# Editing a minibinder against a bacterial methyltransferase domain protein

The target is a bacterial methyltransferase small domain-containing protein.

Target sequence: MSEPQQYWTNLPDATSRPGEVSLLLPDVDLRLTTDRGVFSADRIDRGTRFLLLDGPPPPGGPVDLMDLGCGYGPIACTLATRNPEARVWAIDVNERARDLCRANAAAAGLDGVRVTTPDEVPDGLSLAGLWSNPPIRIGKKALHDLLDRWLGHLTPTAWLIWWYSATSARTHLPDGWKTRAGRPHAGGPARGSVCWSRQPCGDERQERGT

Starting binder: MEELITLAQRILNHLKLLKKLDGKESTDDNDENAKDVMEKLGEHFPDFFEVFEEEKAKMEAEQ

The predicted pose of the binder on its target:
Amino acid sequence: MSEPQQYWTNLPDATSRPGEVSLLLPDVDLRLTTDRGVFSADRIDRGTRFLLLDGPPPPGGPVDLMDLGCGYGPIACTLATRNPEARVWAIDVNERARDLCRANAAAAGLDGVRVTTPDEVPDGLSLAGLWSNPPIRIGKKALHDLLDRWLGHLTPTAWLIWWYSATSARTHLPDGWKTRAGRPHAGGPARGSVCWSRQPCGDERQERGT
Amino acid sequence: MEELITLAQRILNHLKLLKKLDGKESTDDNDENAKDVMEKLGEHFPDFFEVFEEEKAKMEAEQ
């Protein structure tokens, strides 16, 4: 039976080398611990910064929010700072990232951050908002599959806030979703923009033709 | 009006961050962040004025 190539690595590891970054926003000033082998360990990612600057604030009150692909927690910690009553589901497949996110939330006193794998999210969870800085050039089908997994959890008034290139947004969103990318400027389109949308709300007060 | 308020809030947030960065030491990260924020402001101001003119026209049509 023994298969010569059936070896596993176990531990994240001995080559860990913790680092630290500053998350500076108008209303947030946090020092976050990072480590080698996690995304953007040397500085806060530019897309993440603009997602948090240009996107809407989280809804208030005791709601559930999600940070999909949380990394060491810059989005999750910001959401919990901006709404201390929220439960923020910080989701990542990377175990070291999850450990860092937990540590960073704890160090900042942010008790509302709940760090899990995607599979641990309850099927019946209703989200008032979902934030993501997707790490990838995922291709159209993979992005649709990702959205299909999580869109069913959004309430009718929830926001989906994510960073993307304008080209990706136009080719990958499901029908009926509206986006709010940055406006084009003379001389060319923006290279990357916060995309946020409200998905398919009833059209309770939509203008009838304007 | 909601779009105009959103753009005004973005401009304000970027200005507040620039002010915060001005109080920080000059490092490669801080300088690059300030440059990125200034560049984004250059997008938000024209967007704001464009929406402002649209809202003004709406108000005039309602008179």
């Amino acid at each position: 039976m023994s298969e010569p190539q059936q070896y596993w690595t176990n531990l994240p590891d001995a080559t860990s080398r913790p680092g630290e970054v500053s998350l500076l926003l108008p209303d947030v000033d946090l020092r976050l611990t990072t480590d080698r082998g996690v995304f953007s360990a040397d500085r806060i990612d530019r897309g993440t910064r603009f997602l948090l600057l240009d996107g809407p604030p989280p809804p208030g009150g005791p709601v559930d929010l999600m940070d999909l692909g949380c990394g060491y927690g810059p989005i999750a910690c910001t959401l919990a700072t901006r709404n201390p009553e929220a439960r923020v589901w910080a989701i990542d497949v990377n175990e070291r990232a999850r450990d860092l996110c937990r540590a960073n939330a704890a160090a900042a006193g942010l008790d509302g951050v709940r760090v899990t794998t995607p599979d641990e999210v309850p099927d019946g969870l209703s989200l008032a908002g979902l934030w993501s800085n997707p790490p990838i050039r995922i291709g159209k089908k993979a992005l649709h599959d990702l959205l299909d997994r999580w869109l069913g959890h959004l309430t009718p008034t929830a926001w989906l806030i994510w960073w993307y290139s304008a080209t990706s947004a136009r080719t990958h969103l499901p029908d009926g979703w509206k986006t709010r990318a940055g406006r084009p400027h003379a001389g060319g389109p923006a290279r990357g923009s916060v995309c946020w949308s409200r998905q398919p709300c009833g059209d309770e007060r939509q203008e009838r033709g304007t | 009006m909601e779009e105009l308020i959103t753009l005004a809030q973005r401009i304000l947030n970027h200005l507040k961050l620039l002010k915060k960065l001005d109080g920080k030491e000059s490092t490669d990260d801080n300088d690059e962040n300030a440059k990125d924020v200034m560049e984004k402001l250059g997008e938000h101001f024209p967007d704001f004025f464009e929406v402002f003119e649209e809202e003004k026209a709406k108000m005039e049509a309602e008179q």

All structures and outcomes here are computed predictions, and none has been confirmed by experiment.

## Round 1: E3Y/E32W/H44Y

E3Y/E32W/H44Y ranks far lower than the starting design. Originally, binder Glu3 forms a salt bridge with target Arg183, binder His44 hydrogen-bonds to target Asp54, and binder Glu32 grazes target Arg43. Neutral tyrosine cannot keep a salt bridge, which may explain part of the drop. The variant has no reliable placement on the target, so its new contacts are unknown.

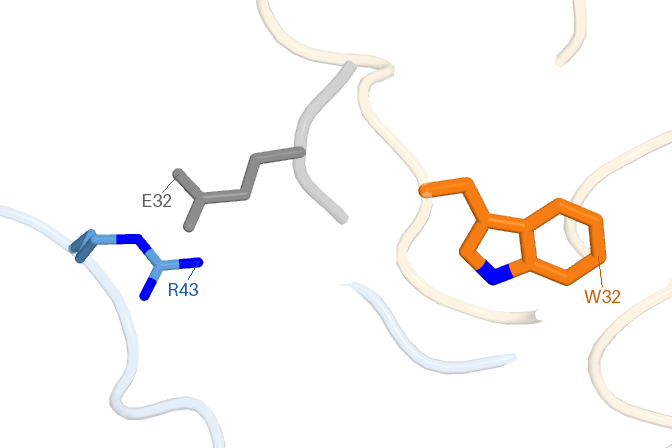
E32W near target Arg43, overlaid on the earlier pose, with the old side chain gray, the new one orange and target residues blue. Only one of the repeated predictions is pictured each time, with dashes for its possible hydrogen bonds; the text follows the consensus of the predictions, so the two can differ.

## Round 2: N13M/E43K/H44D

With N13M/E43K/H44D, the binder ranks lower than the start. Its Asn13 brushes target Pro26 and Leu53, while its Glu43 rests on target His185. The variant's placement is uncertain, but swapping binder His44 for aspartate would put an acid beside target Asp54, plausibly turning a hydrogen bond into repulsion.

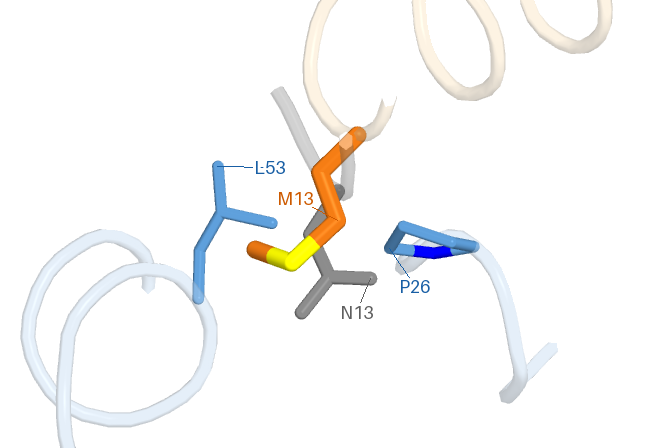
N13M with target Pro26 and Leu53.

## Round 3: L17W/K40W/D47Y

L17W/K40W/D47Y also ranks lower. Binder Leu17 sits against a nonpolar target patch of Leu24, Leu25, Pro26 and Leu53, while binder Lys40 and Asp47 touch target Phe50 and Arg183, respectively. Aromatic rings can bury more surface, but only where they fit. These may be too bulky, although no dependable structure shows it.

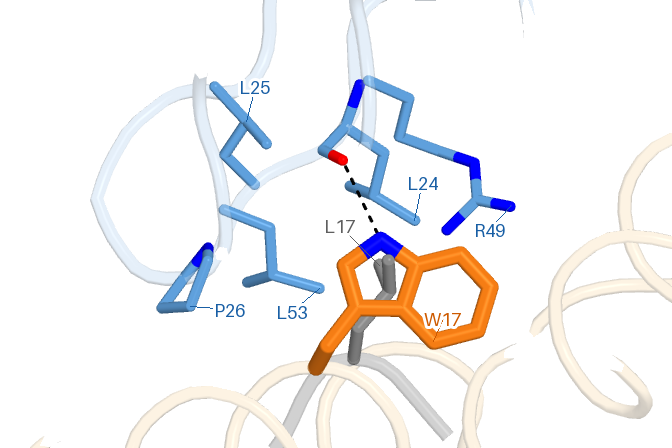
L17W among target Leu24, Leu25, Pro26, Arg49 and Leu53.

## Round 4: N13Y/H14T/G42L

The ranking falls far lower with N13Y/H14T/G42L. In the starting binder, His14 leans on target Leu53, Asn13 is peripheral, and Gly42 makes no lasting target contact. Threonine is shorter than histidine and less suited to a helix, so it might lose the packing. With the variant's position unresolved, the cause stays open.

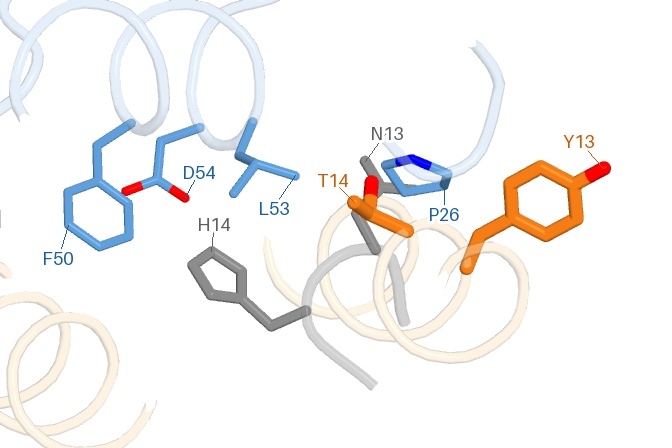
H14T/N13Y overlaid on the earlier pose, near target Pro26, Phe50, Leu53 and Asp54.

## Round 5: H14Y/K16F/D36W

H14Y/K16F/D36W ranks far lower than the start. Binder His14 and Lys16 touch target Leu53 and Pro26, respectively, and binder Asp36 lies against target Phe50 while pairing with Arg46. No trustworthy complex emerges. Replacing an acid with tryptophan next to an arginine-bearing target helix is one likely cost.

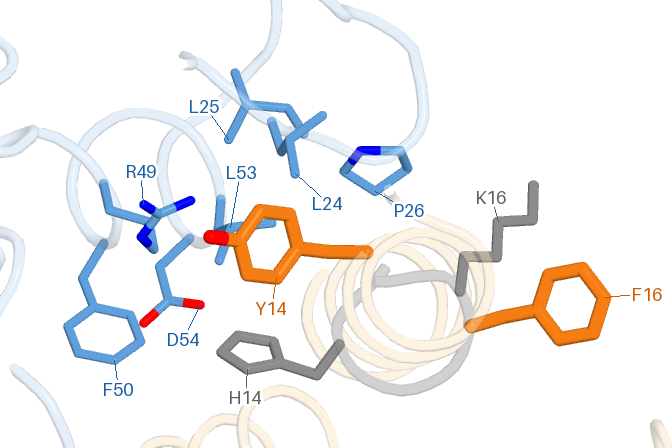
H14Y/K16F overlaid on the earlier pose, with target Pro26, Phe50 and Leu53.

## Round 6: E3Y/H14K/L17I

E3Y/H14K/L17I likewise comes out far lower, and cannot be placed reliably. The binder gives up an acid that pairs with target Arg183 and alters His14 and Leu17, which both meet target Leu53. Isoleucine is as greasy as leucine but branches nearer the backbone, so even that modest swap could disturb the fit.

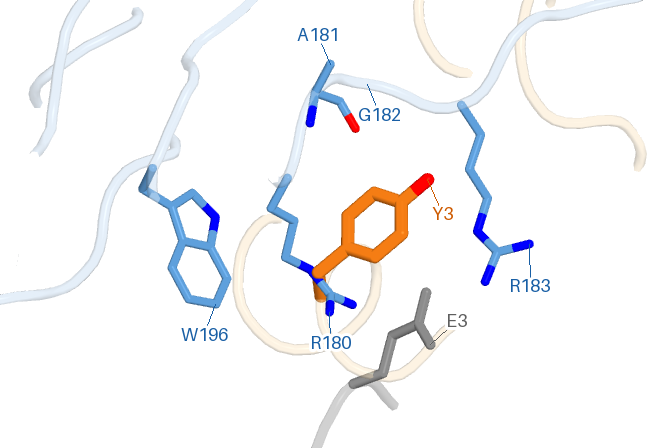
E3Y overlaid on the earlier pose, near target Arg180, Arg183 and Trp196.

## Round 7: N13D/D36N/K40Q

After N13D/D36N/K40Q, the design ranks far lower. Binder Asp36 loses the charge behind its salt bridge to target Arg46, binder Lys40 shortens beside target Phe50, and binder position 13 gains a charge near nonpolar target Pro26 and Leu53. The new geometry is uncertain, but such small changes in size suggest that charge placement matters.

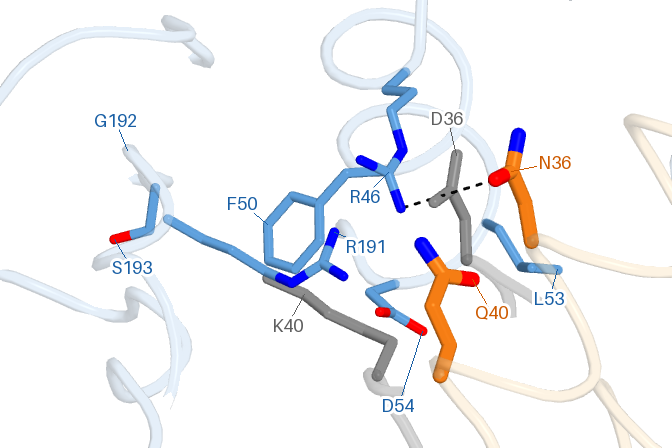
K40Q/D36N with target Arg46, Phe50, Asp54 and Gly192.

## Round 8: H14A/L17M/E43R

H14A/L17M/E43R ranks far lower and yields no credible arrangement. Alanine removes the binder ring that meets target Leu53, methionine reshapes the contact with target Leu24 to Pro26, and arginine reverses the charge beside target His185. Any of these could contribute, and this round cannot separate them.

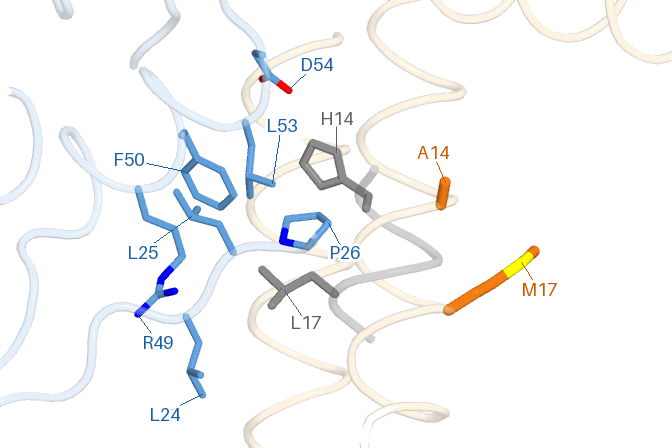
L17M/H14A overlaid on the earlier pose, with target Leu24, Pro26, Phe50 and Leu53.

## Round 9: H14M/K24Q/E54L

H14M/K24Q/E54L ranks far lower, leaving the start as the best design so far. Binder His14 and loop residue Lys24 touch target Leu53 and Leu24, respectively, and binder Glu54 pairs with target Arg183. Leucine cannot supply that attraction, a possible reason for the decline, though the new contacts are undetermined.

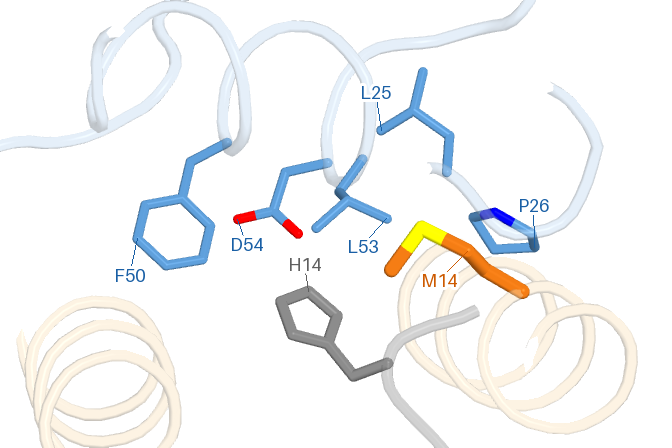
H14M overlaid on the earlier pose, near target Phe50, Leu53 and Asp54.

## Round 10: Q9R/L17M/E25P

Q9R/L17M/E25P ranks higher, and all three edits carry forward into the best design so far. Binder Met17 keeps leucine's contacts with target Leu24, Leu25 and Pro26 but lets go of Leu53. Binder positions 9 and 25 have no persistent target contact before or after. Elsewhere, binder Lys40 gains a salt bridge to target Asp54, and binder Asp47 a hydrogen bond to target His185.

Flexible methionine may let the helices settle differently, and proline may stiffen the binder's loop. Neither effect is isolated, and L17M also appears in the much weaker result of round 8, so the accompanying edits matter.

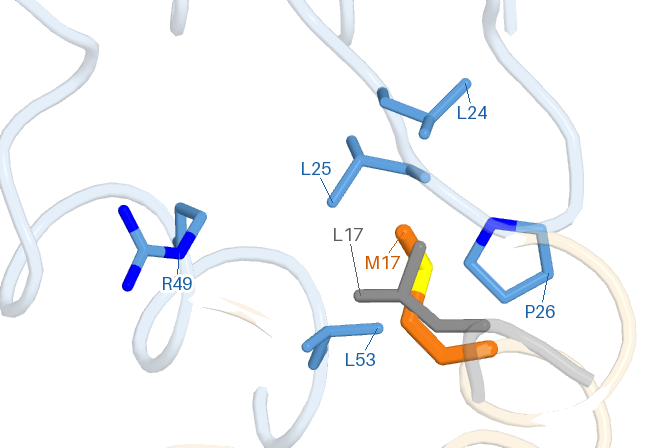
L17M among target Leu24, Leu25, Pro26, Arg49 and Leu53.

## Round 11: M17L/N33H/D36E

M17L/N33H/D36E ranks lower than the round 10 design. Binder Leu17 regains target Leu53, and binder His33 keeps asparagine's hydrogen bond to target Arg49. At binder position 36, glutamate trades a salt bridge with target Arg46 for one with Arg43, retaining the one with Arg49. Binder Lys20 and Leu21 add packing on target Pro26 and Leu24, respectively. These contacts do not explain the drop.

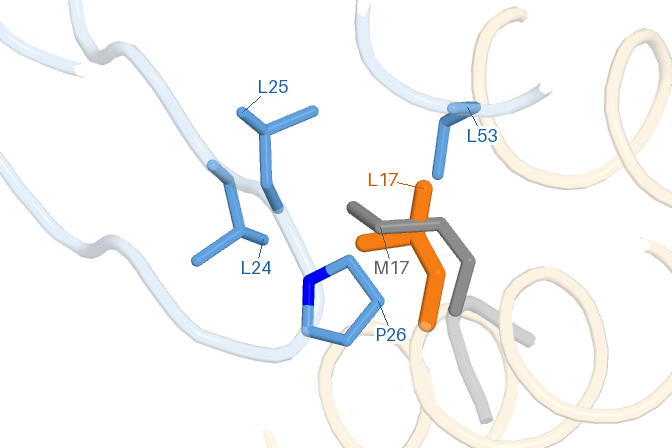
M17L with target Leu24, Leu25, Pro26 and Leu53.

## Round 12: E3Y/H14I/D29Y

E3Y/H14I/D29Y lands far lower, with no settled position on the target. In the best design so far, binder His14 touches target Phe50 and Leu53 and hydrogen-bonds to Asp54. An isoleucine side chain cannot make that bond. The binder also loses Glu3's pairing with target Arg183, and its own Asp29, which skims target Arg43.

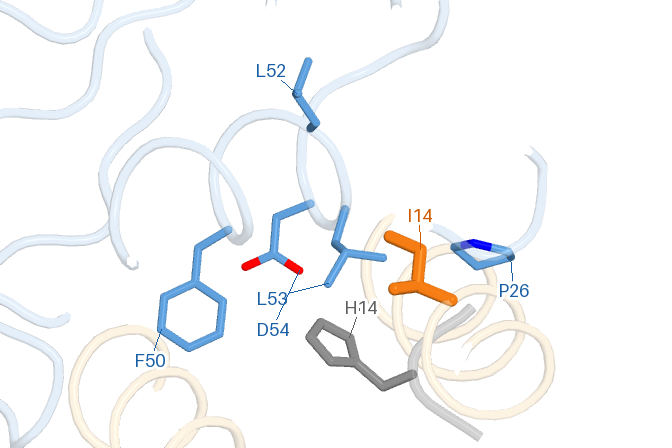
H14I overlaid on the earlier pose, near target Phe50, Leu53 and Asp54.

## Round 13: H14R/M17L/N33W

With H14R/M17L/N33W, the ranking is again far lower. The binder exchanges compact His14 for a long, charged side chain beside target Phe50 and Leu53, reverts Met17, and replaces Asn33, a hydrogen-bond partner of target Arg49. The predicted complex is too uncertain to show which change is responsible.

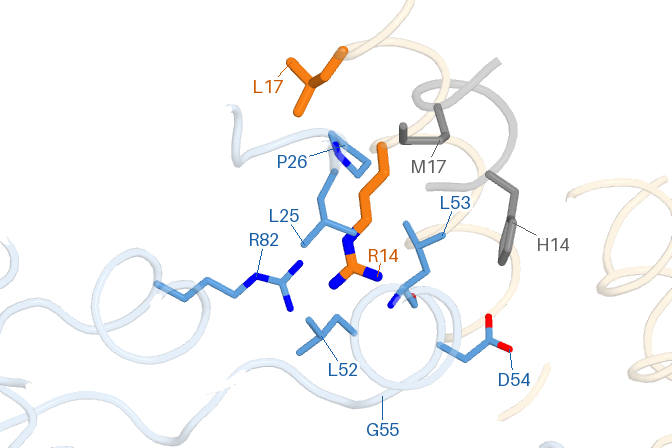
H14R/M17L overlaid on the earlier pose, with target Leu25, Pro26, Leu53 and Asp54.

## Round 14: E3K/N13I/K40I

E3K/N13I/K40I ranks far lower than the best design so far. Binder Glu3 and Lys40 form salt bridges with target Arg183 and Asp54, respectively, while binder Asn13 makes only glancing contact. Reversing one charge and erasing the other probably costs more than added nonpolar surface repays, though the variant's contacts cannot be established.

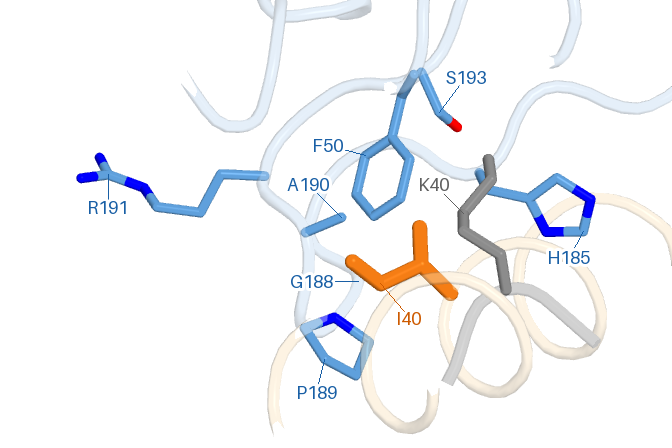
K40I overlaid on the earlier pose, near target Phe50, His185 and Arg191.

## Round 15: E3R/K24F/E32K

E3R/K24F/E32K ranks far lower, and the binder docks differently. Its residue 3 leaves target Arg183 for Pro156 and Thr157. Its residue 24 gives up target Leu24 and a salt bridge with target Asp29, meeting Arg46 and Trp163 instead. Binder position 32 remains without stable contact. The added positive charge may suit this arginine-rich site poorly.

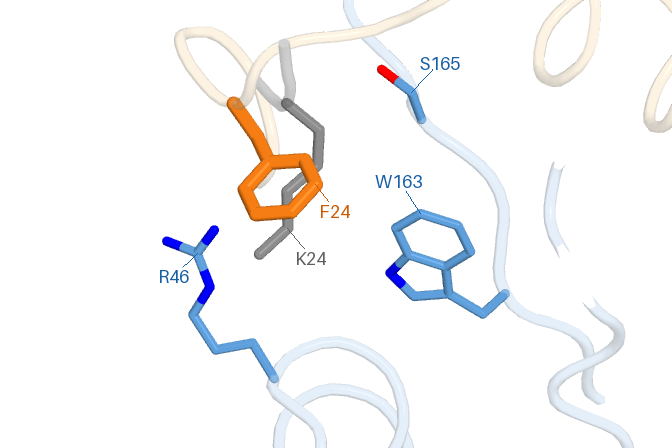
K24F with target Arg46, Trp163 and Ser165, the old binder overlaid on the new pose.

## Round 16: G23S/N33W/D36E

G23S/N33W/D36E ranks far higher, and these edits join those of round 10 in the best design so far. Where binder Asn33 meets only target Arg49, Trp33 spreads across Arg49, Phe50 and Leu53 and hydrogen-bonds to the backbone of target Leu24. Tryptophan seems well matched here, offering a broad ring for packing and an NH for bonding.

Binder Glu36 still lies against target Arg46 and Phe50, but pairs with Arg43 instead of Arg46 and Arg49. Binder Ser23, like the glycine, makes no lasting contact. Binder His14 adds packing on target Asp54, and binder Lys20 gains packing on target Pro26 and a salt bridge to target Asp29, while binder Lys40 loses its bridge to target Asp54.

D36E and N33W each appear in lower-ranking designs, in rounds 11 and 13. Both of those revert Met17, and the latter also replaces His14, so any benefit may depend on these binder neighbors.

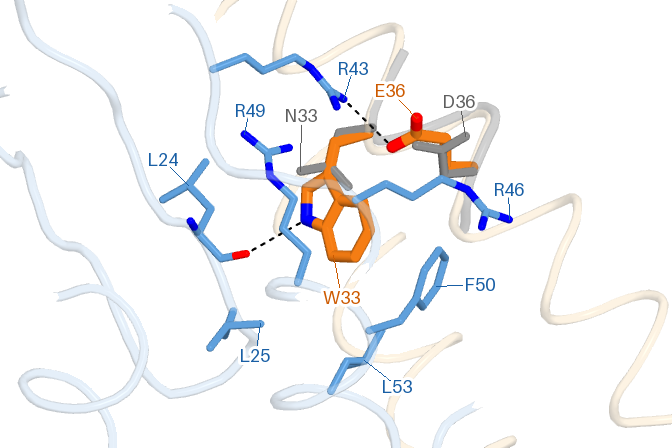
D36E/N33W with target Leu24, Arg43, Arg46, Arg49, Phe50 and Leu53.

## Round 17: W33Y/E39D/H44K

Against the round 16 design, W33Y/E39D/H44K ranks far lower. At binder position 33, tyrosine's smaller ring may fail to combine packing with the bond to target Leu24. Binder His44, which bonds to target Asp54, is replaced too, whereas binder Glu39 only grazes target Arg191. Without a reliable structure, the cause remains conjecture.

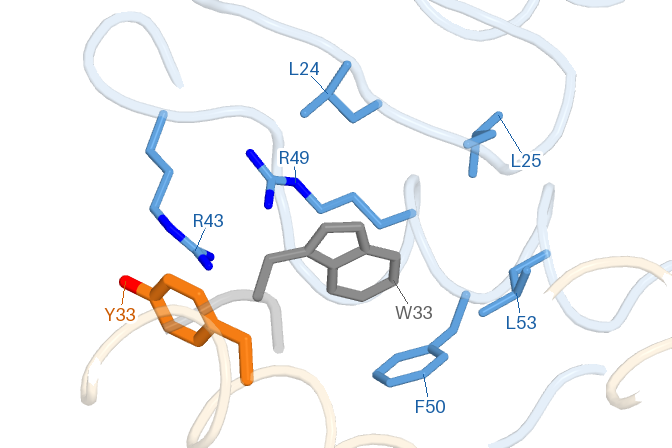
W33Y overlaid on the earlier pose, with target Leu24, Arg49, Phe50 and Leu53.

## Round 18: R10Y/E36Q/E54D

R10Y/E36Q/E54D ranks far lower, and its placement is unclear. Tyrosine may not reproduce binder Arg10's hydrogen bond to the backbone of target Asp54. Binder Gln36 lacks glutamate's charge for pairing with target Arg43, and shortening binder Glu54 could put target Arg183 out of reach.

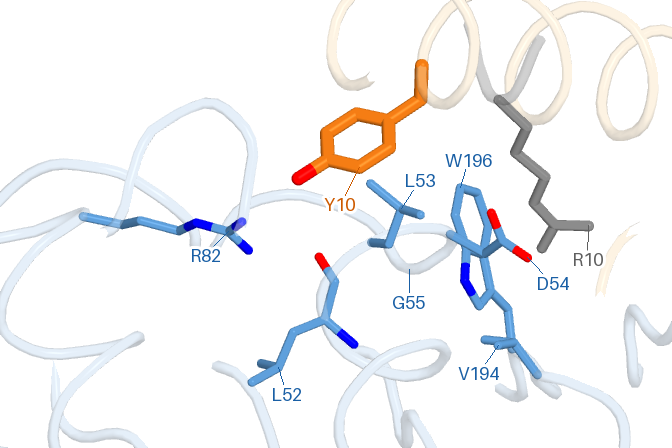
R10Y overlaid on the earlier pose, near target Asp54, Val194 and Trp196.

## What this target wants from a binder

The overall best is the round 16 design, Q9R/L17M/G23S/E25P/N33W/D36E, which ranks far higher than the start and has a confidently predicted interface.

Final sequence: MEELITLARRILNHLKMLKKLDSKPSTDDNDEWAKEVMEKLGEHFPDFFEVFEEEKAKMEAEQ

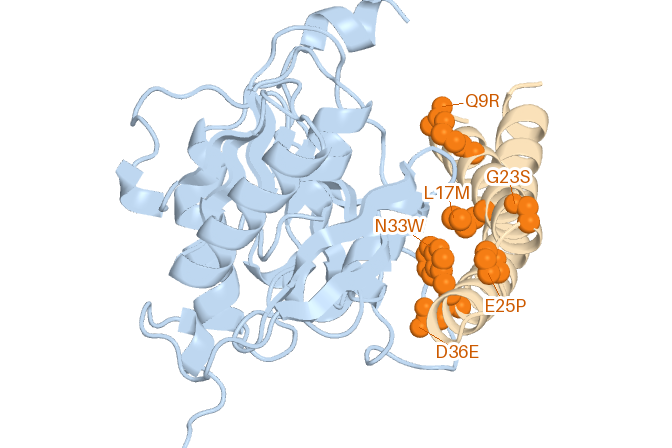
The final complex, with the target pale blue, the binder pale orange and side chains that differ from the start as orange spheres.

The predictions favor a core of binder His14, Met17 and Trp33 covering target Leu24 to Pro26, Phe50 and Leu53. That means a compact polar ring at 14, a flexible nonpolar chain at 17 and a large aromatic hydrogen-bond donor at 33.

Around this core, they favor complementary polar groups. Binder acids at 3, 50 and 54 face target Arg183, and those at 29 and 36 face target Arg43. Binder Arg10 and His44 hydrogen-bond to target Asp54, binder Lys20 and Lys24 pair with target Asp29, and the long chain of binder Lys40 rests on target Phe50.

The predictions disfavor neutralizing or reversing those acids, replacing binder His14 or His44, and adding aromatic bulk indiscriminately. Because the edits come in groups, each preference is an inference from combinations, and no single edit's contribution is established.